# Minibinder against a Meloidogyne calponin-homology domain

A phenylalanine on a target helix, flanked by two helices of the binder, was the landmark of this site. The target was a calponin-homology (CH) domain-containing protein from Meloidogyne, and the binder had 65 residues. All structures and binding effects here were computed, not measured.

Target sequence: MSAPRSVASGVGAAVMNKQASKYNEVEGELLLNWIKKVTGENIAINGTRENFVKQLKDGTLLCKFANKIVPNSITKAQAKPNSTFQYMNNLELFLTFISSQGVPREEQFRAVDLVESRDLYSVCMTLNSLGRILERQGKTHPEQVKSSEILNLGTGDQVRLRV

Starting design: VIEELIEEMYEFFKELRKERFGLSDKELEAIKEVLSSLDPEEISEEELDRIFMDLMRRIYRASRR

The predicted pose of the binder on its target:
């Protein structure tokens, strides 16, 4: 009988990273760049999970983004949030804006998924869904990678961004 | 300060019912009971945050169904 708890050194680590395979750093960078261009805020736009959360977690940037798209759409956001509740409150105000733009509920992230860094793919899905709606309205949208290029990027690439 | 934060949290949950989740009257009243049971003079902001997040997680799990 092996040790009381199996040593899962290699395999266990790979299993624990299933969520990361859905979040795409190229997509994250494109979305942050879109938000930067719309808001005029001087933010780092690299798509690492750490930076994506850092820029969006407290909800202030997303609320500013919404207000640039539809002036005065969010008037109750906390400008200097310093608690998890205040982050969540700002994010729920943003999600109310998202709903008002016609993003289906099933394409919306939940604030906890961003605040606790549990599902950043859903955040990207929500922002892309908004971008498609705005593009149909002749408004702003993120830079896009064609679906065929995304599929090609996802196969067999071990260099994993040389960077 | 804490008492005002608790009131803001209750207003937040009322707005969630109206805008994003179909919280029942019983669910909203249960949330009100939890928040009303808190002693603003004895609870820290960190403990209040934990209670808030627990309430939010329960709401999210129920709505995922």
């Amino acid at each position: 009988m092996s040790a009381p708890r199996s040593v899962a050194s290699g395999v266990g680590a790979a299993v624990m990273n299933k969520q990361a395979s859905k979040y795409n750093e190229v997509e994250g960078e494109l979305l942050l760049n879109w938000i930067k261009k719309v808001t005029g805020e001087n933010i780092a736009i690299n798509g690492t999970r750490e930076n994506f959360v850092k820029q969006l977690k407290d909800g202030t940037l997303l609320c500013k983004f919404a207000n640039k798209i539809v002036p005065n759409s969010i008037t109750k956001a906390q400008a200097k949030p310093n608690s998890t509740f205040q982050y969540m409150n700002n994010l729920e105000l943003f999600l109310t804006f998202i709903s008002s733009q016609g993003v289906p509920r099933e394409e919306q992230f939940r604030a906890v998924d961003l605040v606790e860094s549990r599902d950043l793919y859903s955040v990207c899905m929500t922002l892309n869904s908004l971008g498609r709606i705005l593009e149909r309205q002749g408004k702003t949208h993120p830079e896009q990678v064609k679906s065929s290029e995304i599929l090609n990027l996802g196969t067999g690439d071990q260099v994993r961004l040389r960077v | 300060v804490i008492e005002e934060l608790i009131e803001e949290m209750y207003e937040f949950f009322k707005e969630l019912r109206k805008e994003r989740f179909g919280l029942s009257d019983k669910e909203l009243e249960a949330i009100k009971e939890v928040l009303s049971s808190l002693d603003p003079e004895e609870i820290s902001e960190e403990e209040l945050d934990r209670i808030f997040m627990d309430l939010m997680r329960r709401i999210y799990r129920a709505s995922r169904r």

That phenylalanine was F85. It lay against E8, M9 and F12 of binder helix 1 and F52 of helix 3. Binder loop residue R20 reached the target's E92, L95 and Q108, while helix 3 ran past T84, M88, R110 and E116.

Below, residues numbered up to 65 belong to the binder and higher numbers to the target. Each trial was compared with the parent sequence, the best design at that point.

## Helix 3 and the F85 patch

Trial 1 combined L23I, M56Y, R57K and R58E, and the modelled interface was plausibly more stable. Y56 kept the methionine's contact with M88 and also reached V112, suggesting that a ring covered this nonpolar patch better. K57 preserved the salt bridge to E116, though near the positive R118. F12 gained M88, while Y60 lost V112 and its hydrogen bonds to E92 and the A111 backbone. Positions 23 and 58 made no lasting contact. No mutation could be credited alone, and all four were carried forward.

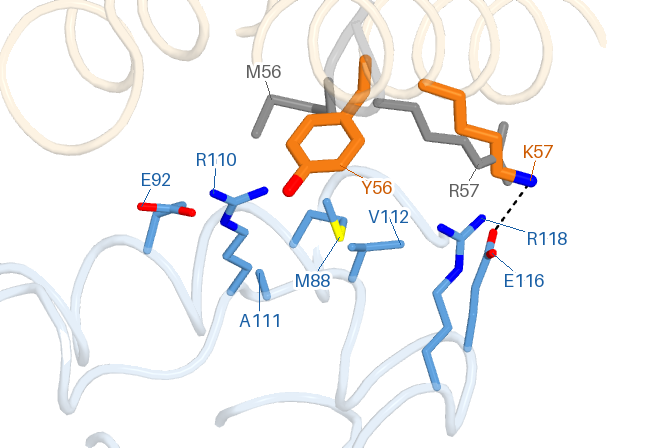
M56Y and R57K near M88, V112 and E116, with old side chains gray, new ones orange and target residues blue. Only one of the repeated predictions is pictured each time, with dashes for its possible hydrogen bonds; only those that persist from model to model count as bonds in the text.

With E8G, M9E, E19Q and Y60F in trial 2, the binder was predicted to bind worse. G8 no longer touched F85, and F12 lost both F85 and M88. E9 hydrogen-bonded to N89 but put a charge against the F85 ring. Q19 traded a backbone hydrogen bond to R105 for contact with T96, and F60 lay against E92 instead of R110. Thinner cover over F85 was a likely cost, and the parent sequence stayed.

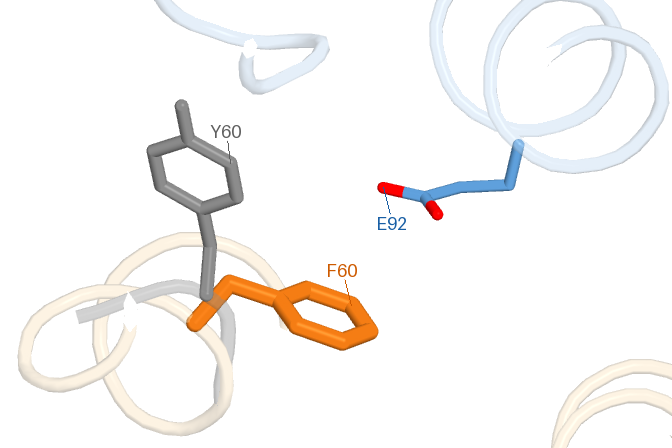
Y60F beside E92, with the old binder laid onto the new pose.

## The loop around position 20

Trial 3, R20F, D49V, M53L and S63K, was computed to be far weaker than the parent sequence. F20 rested on S99, giving up the arginine's contact with L95 and hydrogen bond to Q108. D49 had accepted hydrogen bonds from T84 and the backbone of T84 and F85, which valine's side chain could not do. L53 added M88 and E116, K63 made no stable contact, and the pose shifted. Losing polar anchors at both ends of the site probably outweighed the extra packing.

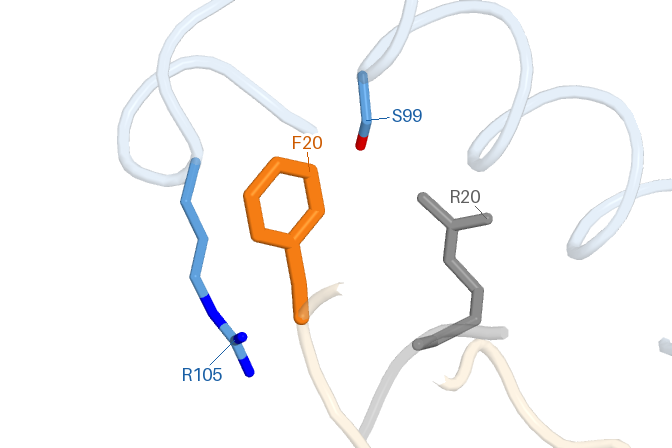
R20F near S99 and R105, with the old binder superposed on the new pose.

After E19D and F21L in trial 4, the predicted interface was plausibly less stable. D19 retained the backbone hydrogen bond to R105. F21 had lain against R110, whereas the smaller L21 only grazed R105. The ring may have offered the arginine a useful flat surface, but the two mutations were not separated.

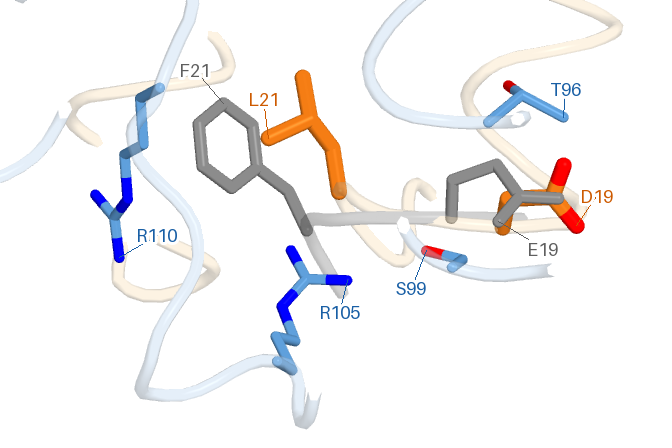
E19D and F21L among T96, S99, R105 and R110.

When F12L, E19D, R20V and M53F were made in trial 5, the binder was expected to bind far worse. L12 held F85 and N89 but no longer reached M88 or E92. D19 hardly met R105, and the short V20 lost hold of the target. F53 extended from T84 across M88, V112, V115 and E116, a broader footprint that apparently could not offset the other losses.

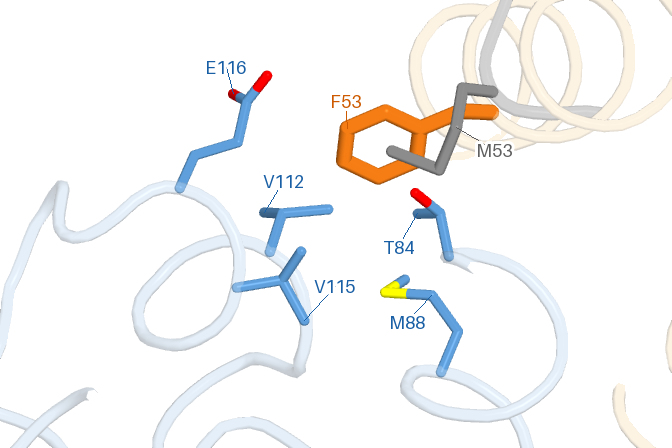
M53F with T84, M88, V112, V115 and E116.

Trial 6, E8P, R20A, K57A and S63F, came out far weaker than the parent sequence in the prediction. A20 made only a backbone hydrogen bond to R105, and A57 gave up the E116 salt bridge. P8 still touched F85, although proline can strain a helix, and F63 settled against R105. Trimming the long basic side chains was a plausible cause.

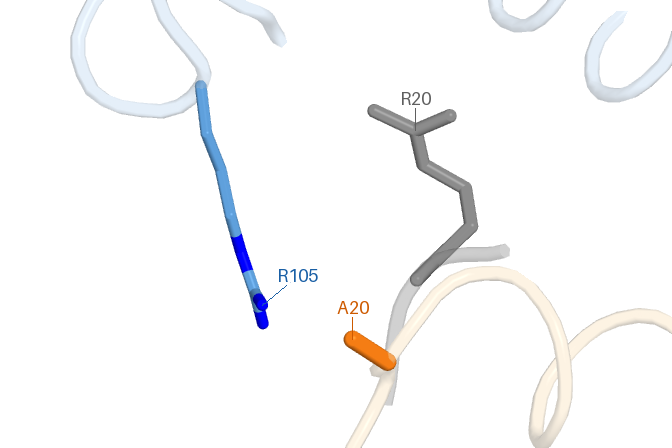
R20A beside R105, with the old binder overlaid on the new pose.

## The R110 edge and neighboring polar contacts

Trial 7 paired E8K with Y60D, leaving the modelled interface plausibly more stable. K8 lay against F85 as the glutamate had. Where Y60 had simply rested on R110, D60 formed a salt bridge and a backbone hydrogen bond with it. Nearby, S63 gained a hydrogen bond to R110, and R64 packed against R110 and paired with D113. Charge matching at this edge seemed the likelier explanation, though K8 may have contributed. Both mutations joined the parent sequence.

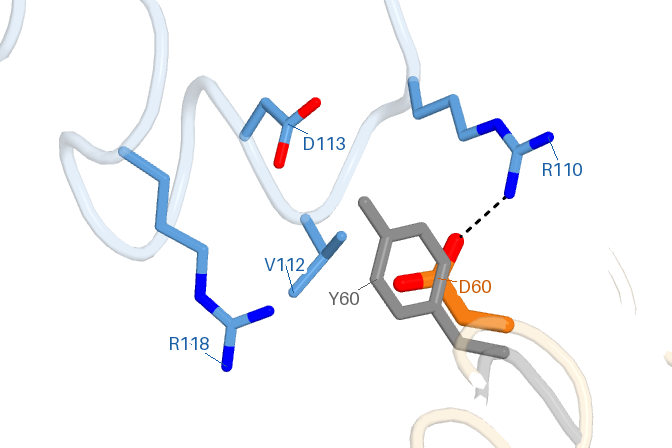
Y60D near R110, V112, D113 and R118.

With R20Q, F21M, D49N and F52A in trial 8, the binder was predicted to bind far worse. Q20 found hydrogen bonds to T96 and the L95 backbone but lost Q108, and M21 merely brushed R105. N49 lost the hydrogen bonds at T84 and F85, suggesting that the aspartate's charge mattered as well as its shape. A52 no longer reached M88, and binder residues L5 and K8 came away from F85, so the nonpolar center seemed to loosen too.

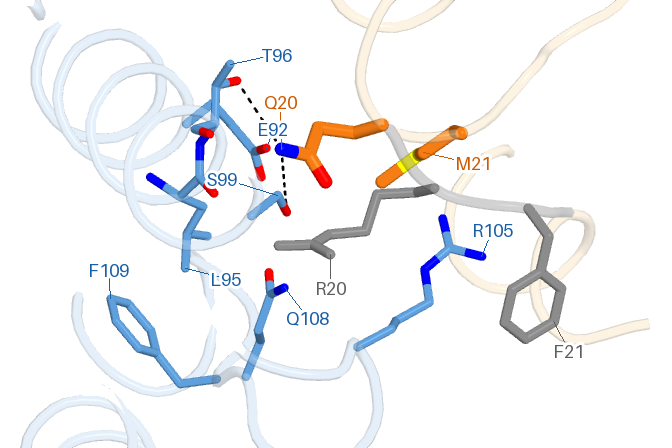
R20Q and F21M near L95, T96, R105 and Q108.

Trial 9, E42R and S63Q, was computed to be about equivalent to the parent sequence, which was kept. Position 42 stayed clear of the target with either charge. Q63 lost the serine's hydrogen bond to R110, so that bond appeared dispensable.

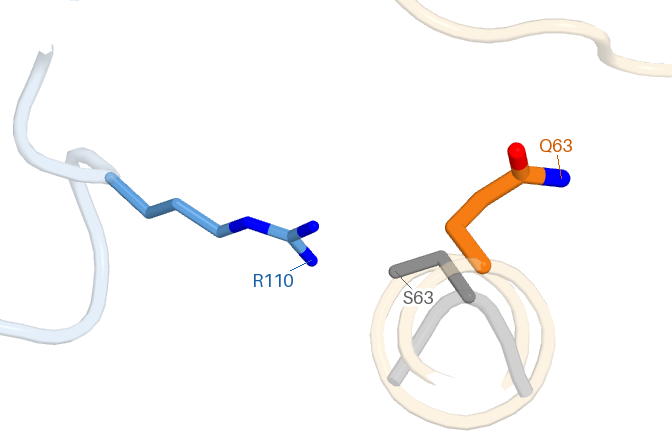
S63Q beside R110.

After K8Q, M9G, R20E and Y56F in trial 10, the predicted interface was plausibly far less stable. Q8 and L5 lost F85, and G9 scarcely touched it, although binder F13 moved in. E20 formed a salt bridge with R110 but abandoned L95 and Q108. F56 kept M88 without reaching V112. The new charge pair apparently could not pay for the lost packing, and glycine may also have loosened helix 1.

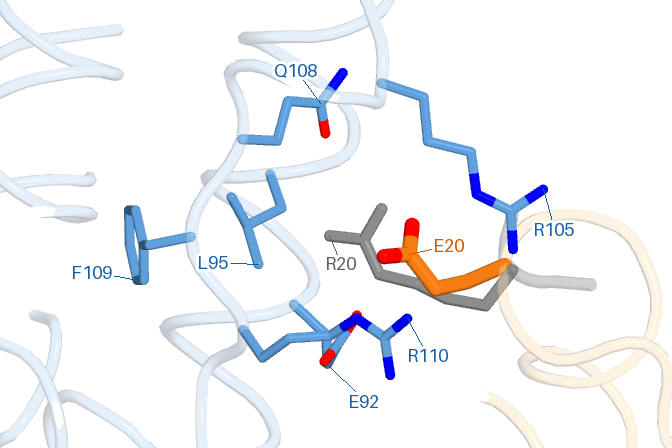
R20E among L95, R105, Q108 and R110.

## The M88 and V112 patch and the surrounding face

When E19N, Y56M, K57R and D60Y were made in trial 11, the binder was expected to bind worse. N19 moved from R105 to T96, M56 lost V112, and R57 made the same contacts as the lysine. Y60 packed on R110 and V112 and hydrogen-bonded to the backbone of A111 and V112, but the R110 salt bridge was gone. These reversions were consistent with a preference for Y56 and D60, without isolating either.

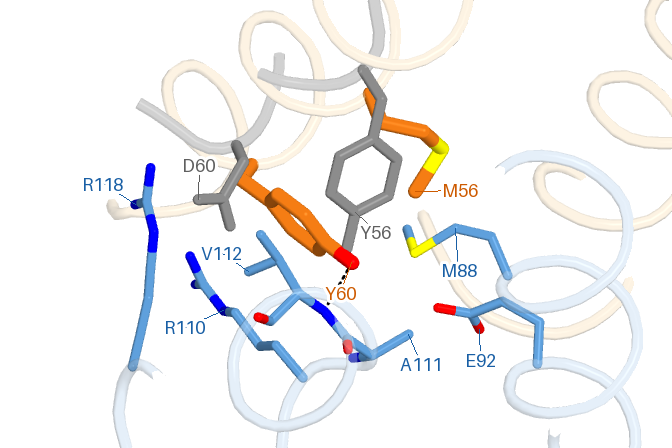
D60Y and Y56M near M88, R110, A111 and V112.

Trial 12, K8S, L16M, E19K and Y56K, was far weaker than the parent sequence in the model. S8 still touched F85, but M16 lost E92 and K19 left R105 for T96. K56 gained a salt bridge with E92 while giving up V112, and R64 lost its pairing with D113. A charge next to M88 was probably a poor substitute for the tyrosine ring.

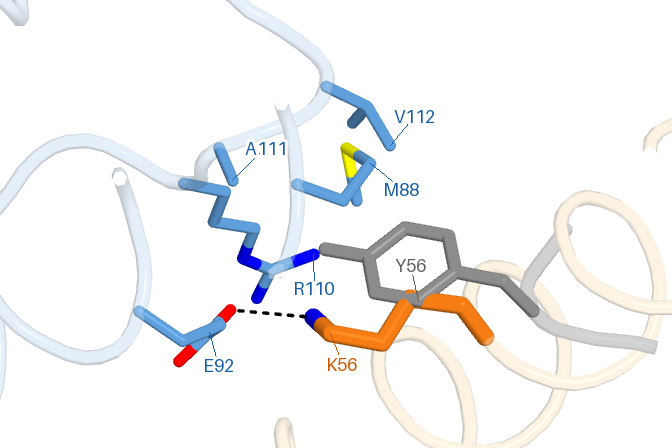
Y56K with M88, E92, R110, A111 and V112.

After L5I, M9F, L16F and F52L in trial 13, the predicted interface was plausibly far less stable. In the parent sequence, L5, M9 and F52 had surrounded F85, and L16 had rested on E92. The variant could not be placed reliably, so contacts did not explain the result. Reshaping so many nonpolar side chains may have spoiled the fit or the binder's own core.

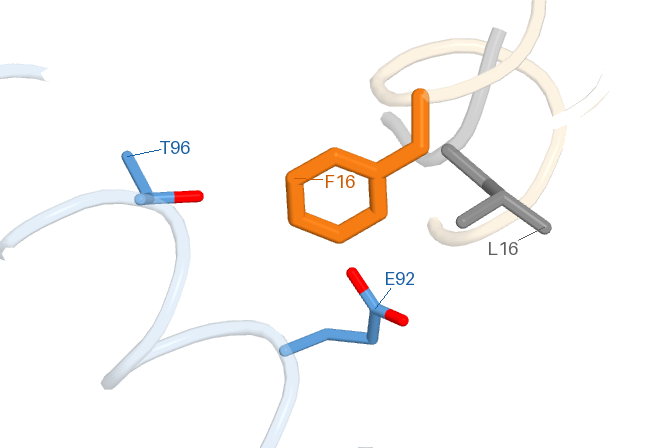
L16F near E92 and T96, with the variant laid onto the earlier design's pose.

With L16H, R20N, D60G and R64Y in trial 14, the binder was predicted to bind far worse. H16 stayed against E92, but N20 lost L95 and Q108. G60 could not form the salt bridge to R110, Y64 lost both R110 and D113, and the hydrogen bond from S63 disappeared. Stripping the loop anchor and the charged edge together probably accounted for the drop.

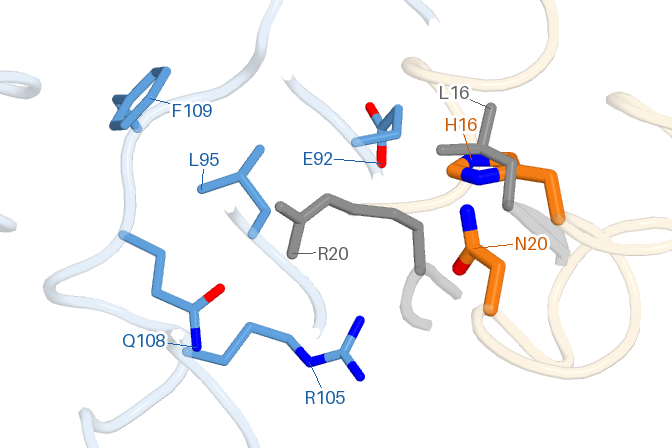
R20N and L16H near E92, L95, R105 and Q108.

Trial 15, Y56R and K57G, was computed to be far weaker than the parent sequence. It removed the ring that had covered M88 and V112 and the lysine that had paired with E116. No trustworthy pose emerged, so the new contacts were unknown. A charge on the nonpolar patch and a glycine within helix 3 were both possible causes.

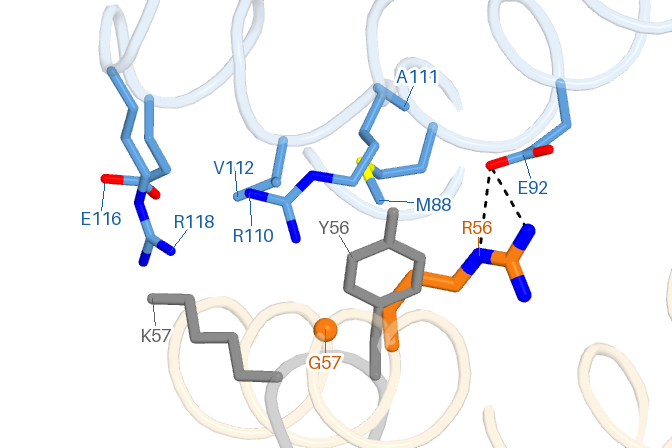
Y56R and K57G near M88, V112, E116 and R118.

After K8E, E19S, F52L and K57R in trial 16, the modelled interface was plausibly far less stable. E8 only skimmed F85, L5 lost it, and S19 dropped the hydrogen bond to R105. L52 kept F85 but fell short of M88. R57 preserved the E116 salt bridge, which pointed to reduced packing around F85 and M88 as the likelier cost.

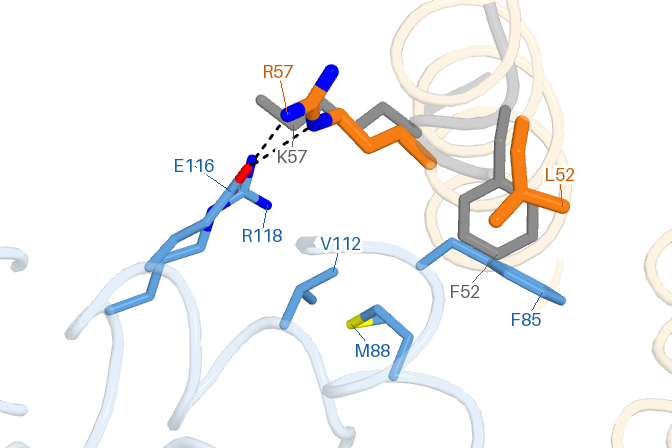
K57R and F52L near F85, M88, V112, E116 and R118.

## What the target favored

The best design came from trial 7 and carried E8K, L23I, M56Y, R57K, R58E and Y60D. It was predicted to bind far better than the starting design, with a confidently modelled interface.

Final design: VIEELIEKMYEFFKELRKERFGISDKELEAIKEVLSSLDPEEISEEELDRIFMDLYKEIDRASRR

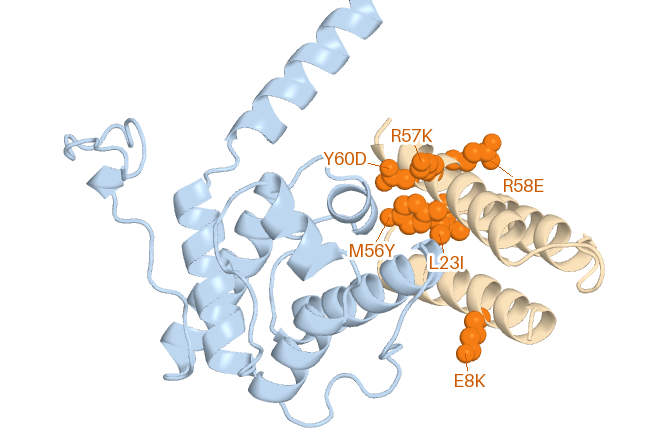
The whole final complex, with the target pale blue, the binder pale orange and side chains that differ from the start as orange spheres.

The predictions favored a nonpolar center ringed by matched polar groups, though most evidence came from combined mutations. The target's F85 and M88 were best covered by aromatic F12 and F52, supported by L5, K8, M9 and M53, with Y56 extending the cover to V112.

Around that center, the favored binder had D49 accepting hydrogen bonds at T84 and F85, a basic residue at 57 facing E116, an acid at 60 facing R110, and R64 reaching D113. The long R20 spanned L95 and Q108, and every variant that replaced it was predicted to be far worse, although it was never changed alone. Positions 42 and 63 appeared more tolerant.

The predictions argued against smaller side chains at 12 and 52, a positive charge at 56, a neutral residue at 49, and glycine in the contacting helices. New contacts elsewhere seldom appeared to make up for losing these anchors.